The target is a MAE-28990/MAE-18760-like HEPN domain-containing protein from Pseudomonadota.

Target sequence: MRFTSELMLATRELARVRADIAHADTAVISPSSPVQERGAAVRASAYVWLAALLERIIRDSLQATLREITQLAVPVRDLRFSLFSLLCDAEFASIADRSRSSSWEQKIAMFLRTAEAKPALLAENILPLDGRTIRGEHLDTIWLVLGLNAPSVPSPLHRIALKDLADGRNEIAHGHIDPVTFGRSKATNDMLGIAKRVDEVILHLLGSLDAYVDEKQYTR

Starting nanobody, numbered sequentially along the chain: DVQLVESGGGLVQPGGSLRLSCAASGFTFSTYSMGWFRQAPGKEREFIGAIRWEGGTTYYADSEQGRFTISRDNSKNTLYLQMNSLRPEDTAVYYCAKASSKGFADIFDGGYNYWGQGTLVTVSS

Every structure and binding outcome described here is a computational prediction, not a measurement.

## Mutant 1: A105G and I107L

What happens when the binder's CDR3 loop receives A105G and I107L together?

Result: Predicted affinity decreases. Originally, A105 grazes target L203, while I107 rests against target P154 and E200. The mutant cannot be placed reliably on the target. Glycine may loosen the loop, or leucine may fit less well, but their effects cannot be separated.

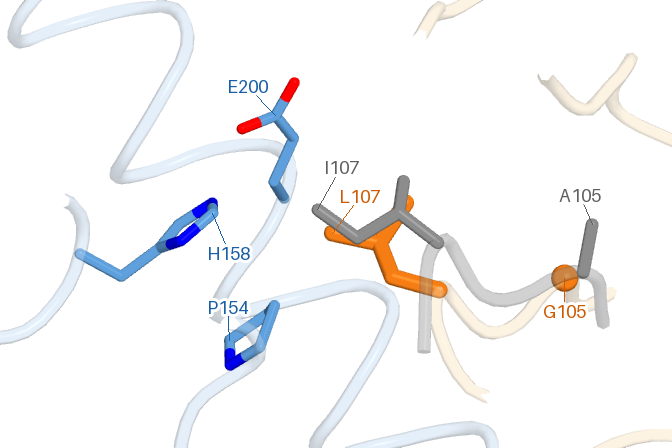
A105G and I107L near target P154, H158 and E200, with old side chains gray, new ones orange and target residues blue. Only one of the repeated predictions is pictured each time, with dashes for its possible hydrogen bonds; the text follows the consensus of the predictions, so the two can differ.

## Mutant 2: S100F

How does the starting design respond to an aromatic ring in CDR3, through S100F?

Result: The edit lowers predicted affinity. S100 lightly brushes target A211 and E215, and the phenylalanine version has no dependable binding pose. A rigid, nonpolar ring may be a poor neighbor for the charged glutamate.

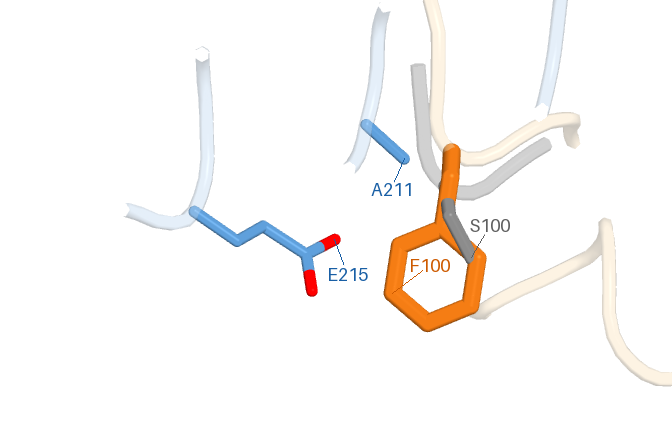
S100F beside target A211 and E215.

## Mutant 3: S101Y

What does S101Y do at the next CDR3 position?

Result: Predicted affinity falls. S101 hydrogen-bonds to target D210 and sits against both D210 and A211 on a target helix. The mutant's placement is uncertain. Tyrosine keeps a hydroxyl, but probably holds it too far out to replace serine's.

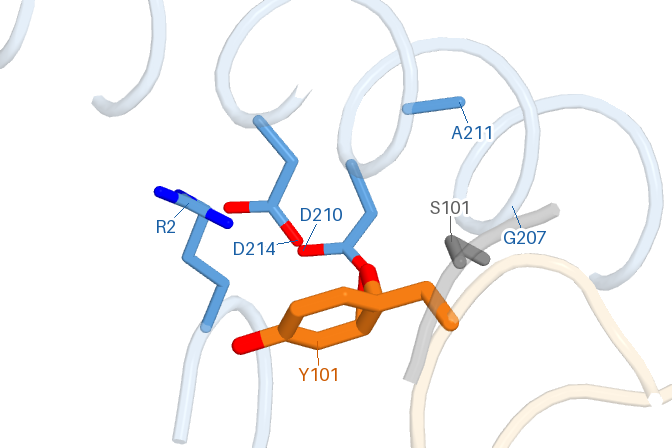
S101Y with target R2, G207, D210, A211 and D214.

## Mutant 4: S101K

How does a positive charge at that position, S101K, compare with serine?

Result: Predicted affinity decreases here too. No trustworthy pose emerges to show a replacement for serine's hydrogen bond to target D210. Lysine could in principle pair with aspartate, but may be too long for this close approach.

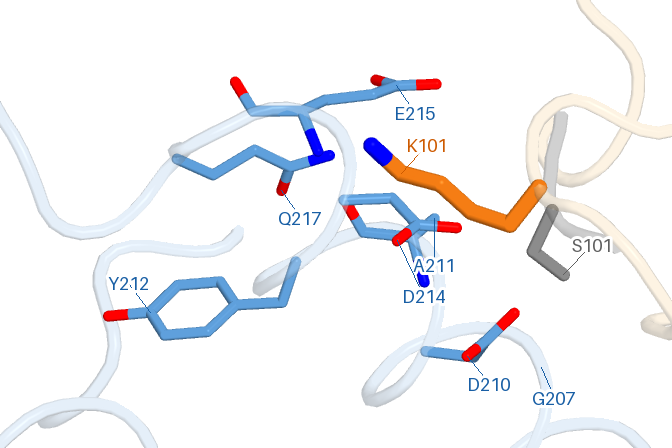
S101K laid onto the earlier design's pose, near target G207, D210, A211, D214 and E215.

## Mutant 5: R52D

What follows from reversing a charge in CDR2 with R52D?

Result: The reversal reduces predicted affinity, leaving the starting design as the running best. R52 lies against target L7, whereas the mutant has no well-defined position on the target. A short, charged aspartate plausibly offers less to this nonpolar spot than arginine's long stem.

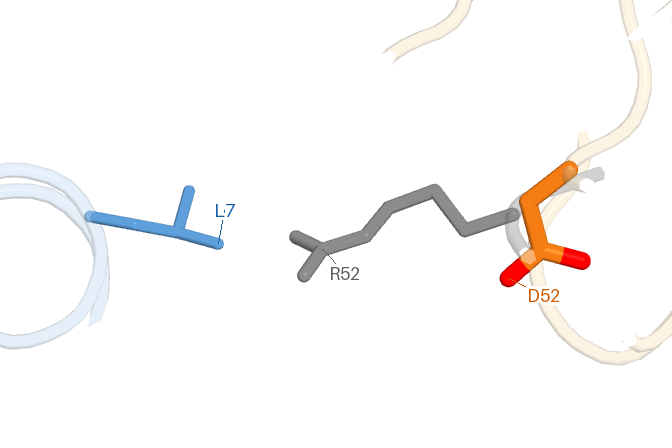
R52D next to target L7.

## Mutant 6: F104T and A105K

What if CDR3 becomes more polar through F104T and A105K?

Result: Together, the edits decrease predicted affinity. F104 normally nestles among target F3, L206, G207 and D210, and A105 skims target L203. The mutant's pose is unreliable. Losing the ring, adding a charge beside leucine, or both could be responsible.

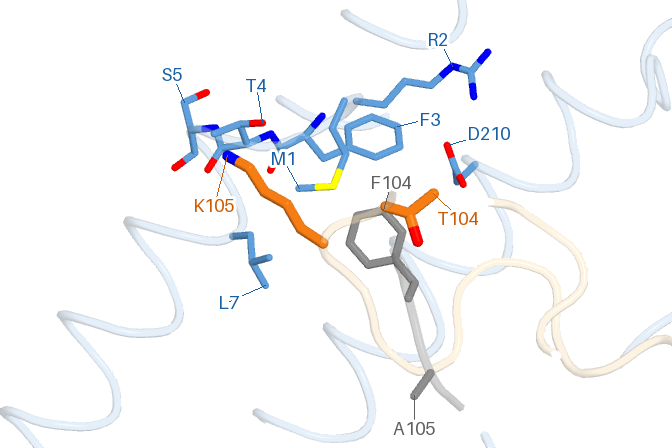
F104T and A105K laid onto the earlier design's pose, with target residues including M1, F3, L7 and D210.

## Mutant 7: F108Y

What is the effect of adding a hydroxyl to a CDR3 ring with F108Y?

Result: Predicted affinity increases greatly, and this mutant becomes the running best. Y108 keeps phenylalanine's contacts with target P151 and H204 and also reaches P154. Elsewhere, binder I107 gains target H158, and binder S101 trades packing against target A211 for G207. The hydroxyl shows no hydrogen bond to the target, so the benefit may come from better seating of the loop.

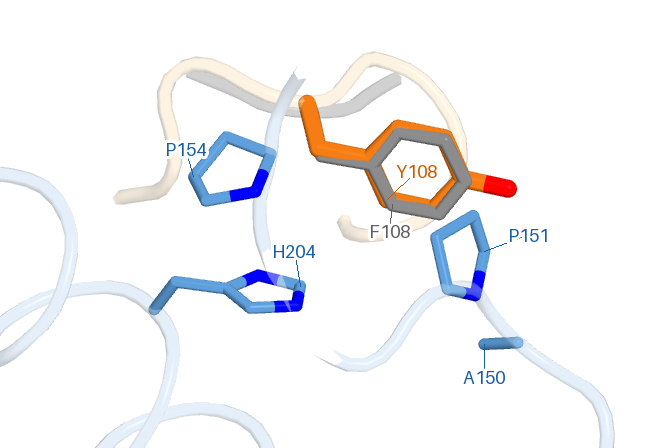
F108Y among target A150, P151, P154 and H204.

## Mutant 8: S101N and A105I

With Y108 carried forward, how do the CDR3 edits S101N and A105I fare?

Result: Predicted affinity drops sharply. N101 hydrogen-bonds to the backbone of target G207, replacing serine's bond to D210, and lies against target D210 and A211. I105, like alanine, only grazes target L203, and binder Y59 gains contact with target E200. The exchanged hydrogen bond may be costly, but neither edit is tested alone.

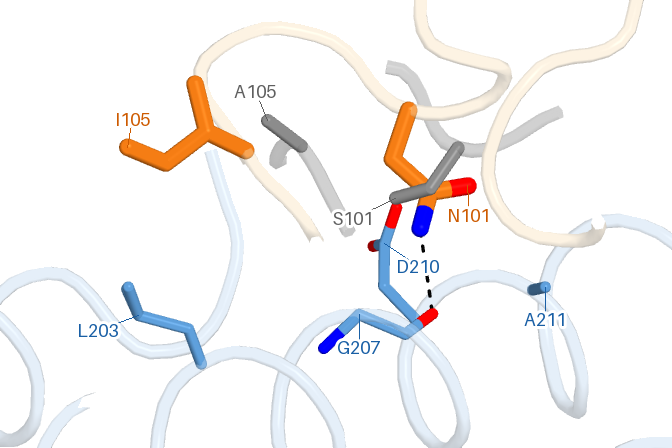
S101N and A105I with target L203, G207, D210 and A211.

## Mutant 9: R52S

What does a small, neutral side chain do in CDR2, as in R52S?

Result: There is a large decrease in predicted affinity. In the running best, R52 only brushes target L7. S52 makes no lasting contact, and binder I107 loses target H158. These modest changes do not explain so large an effect, although a longer residue here might help support CDR3.

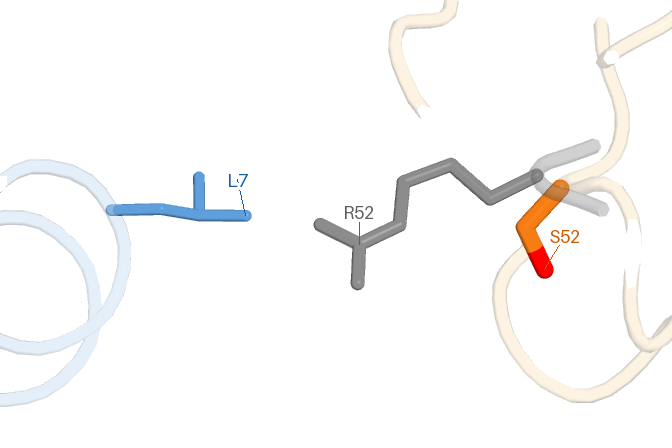
R52S near target L7.

## Mutant 10: S100R

How does a long, positive side chain behave in CDR3 with S100R?

Result: Predicted affinity increases, so S100R joins F108Y in the running best. Serine only just reaches target E215, whereas arginine forms a salt bridge with it and lies along both A211 and E215. Since phenylalanine lowers predicted affinity at this position, complementary charge and flexible reach probably matter more than bulk.

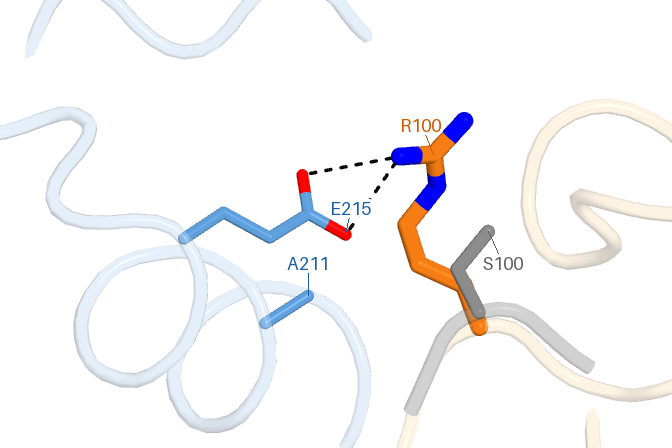
S100R alongside target A211 and E215.

## Mutant 11: R52Q and I107F

What comes of pairing R52Q in CDR2 with I107F in CDR3?

Result: The pair raises predicted affinity, and both edits enter the running best. Q52 exchanges arginine's faint contact with target L7 for packing against L203. F107 keeps target P154 and E200, gives up H158 and also meets L203. Binder Y59 now touches and hydrogen-bonds to target D199, while binder R100 loses packing against target E215 but keeps the salt bridge. Fuller coverage of the nonpolar L203 may explain the gain, though neither edit can be credited separately.

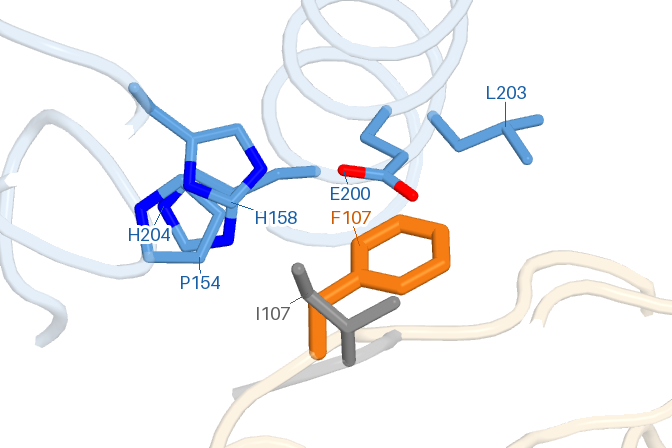
I107F with target P154, H158, E200, L203 and H204.

## Mutant 12: F104S

What happens when F104S swaps a CDR3 ring for a small polar group?

Result: Predicted affinity decreases steeply. In the running best, F104 fits against target M1, F3, L206, G207 and D210, spanning the target's N-terminus and a helix. Serine holds no consistent contact, which suggests that this largely nonpolar patch needs a large hydrophobic partner.

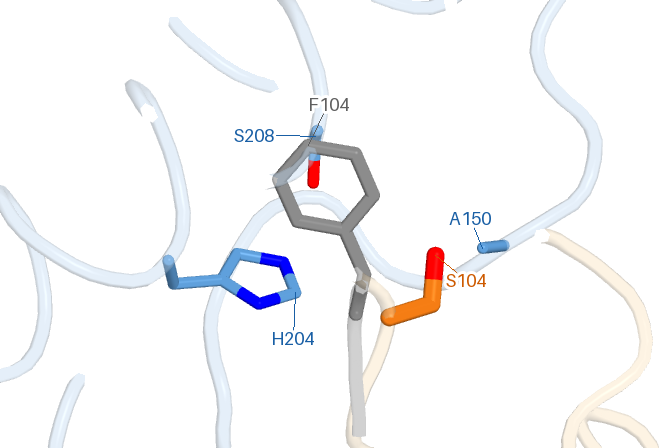
F104S with the old binder laid onto the new pose, showing target A150, H204 and S208.

## Mutant 13: F107H

How does a smaller, more polar ring in CDR3 compare, through F107H?

Result: Predicted affinity goes down. H107 retains target P154 and E200 but contacts H158 instead of L203. Binder Q52 also loses target L203, binder Y59 loses its hydrogen bond to target D199, and binder R100 leaves target A211. Binder Y108 picks up target P154, a contact absent from the running best. Phenylalanine seems better suited to covering the leucine.

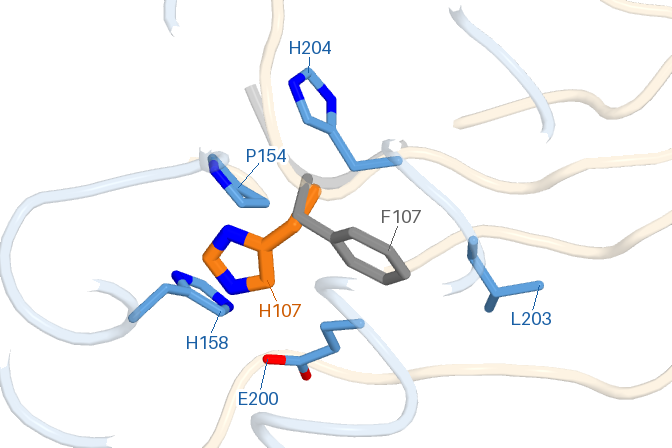
F107H among target P154, H158, E200, L203 and H204.

## Mutant 14: S101G

What if S101G removes this CDR3 side chain altogether?

Result: A large drop in predicted affinity follows. S101 sits snugly against target G207 and D210, while glycine only skims them and A211. Binder T31 and K102 gain target M1, but binder Q52 and R100 lose target L203 and A211, respectively, and binder Y59 loses its hydrogen bond to target D199. A more flexible loop may let the whole binder shift.

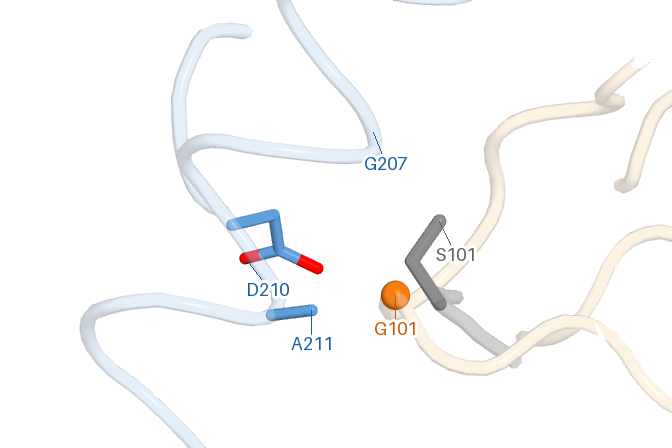
S101G beside target G207, D210 and A211.

## Mutant 15: F104A

How does a small side chain that stays nonpolar perform in CDR3, with F104A?

Result: The edit greatly decreases predicted affinity. Alanine touches target L203 but abandons the patch that phenylalanine covers. Binder Q52 loses target L203, while binder R100 regains packing against target E215. Taken with F104S, this suggests that nonpolar character is insufficient without the ring's size.

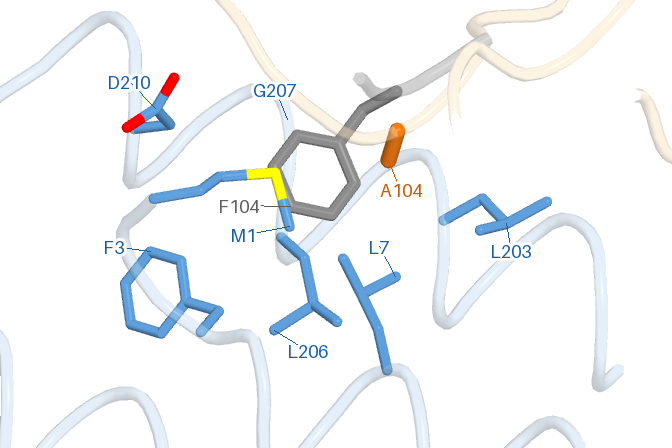
F104A with target M1, F3, L7, L203, L206, G207 and D210.

## Mutant 16: S101R

What does S101R do, placing another arginine next to binder R100?

Result: Predicted affinity falls sharply. R101 forms salt bridges with target D210, D214 and E215 and rests against A211 and D214. However, serine's close packing against target G207 and D210 disappears, and binder R100 loses target A211. The new charge pairs apparently cannot make up for a compact fit against the helix.

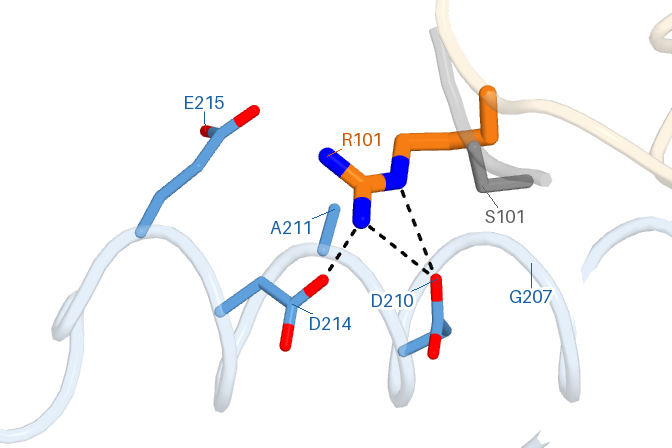
S101R near target G207, D210, A211, D214 and E215.

## The overall best

Mutant 11 is the overall best. It carries R52Q, S100R, I107F and F108Y, has a confidently modelled interface, and far exceeds the starting design in predicted affinity.

Final sequence: DVQLVESGGGLVQPGGSLRLSCAASGFTFSTYSMGWFRQAPGKEREFIGAIQWEGGTTYYADSEQGRFTISRDNSKNTLYLQMNSLRPEDTAVYYCAKARSKGFADFYDGGYNYWGQGTLVTVSS

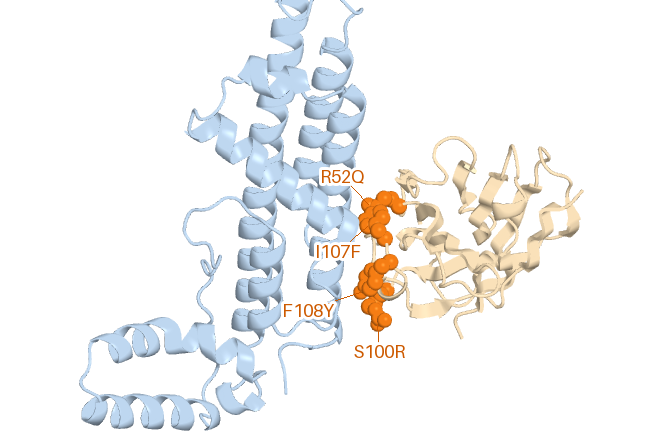
The whole final complex, with the target pale blue, the binder pale orange and side chains that differ from the start as orange spheres.

## What this target wants

The predictions favor an interface carried mainly by the binder's CDR3, with aromatic rings at key positions. F104 covers the patch around target F3 and L206, F107 spans target P154, E200 and L203, and Y108 lies against target P151 and H204. Binder position 100 favors a long, positive side chain that reaches target E215. Position 101 favors a compact serine against target G207 and D210.

In CDR2, glutamine at 52 is favored in combination with F107, both meeting target L203. Unedited binder residues add contacts whose importance is untested: W53 touches target M1, Y59 and D106 hydrogen-bond to target D199 and H204, respectively, the Y60 backbone bonds to target K196, and D62 forms salt bridges with target K196 and R197.

On the binder, the predictions argue against shrinking F104, replacing S101 with glycine or a bulky residue, and placing serine or aspartate at 52, phenylalanine at 100 or histidine at 107. Position 105 changes only in paired edits, all with lower predicted affinity, so alanine remains the cautious choice.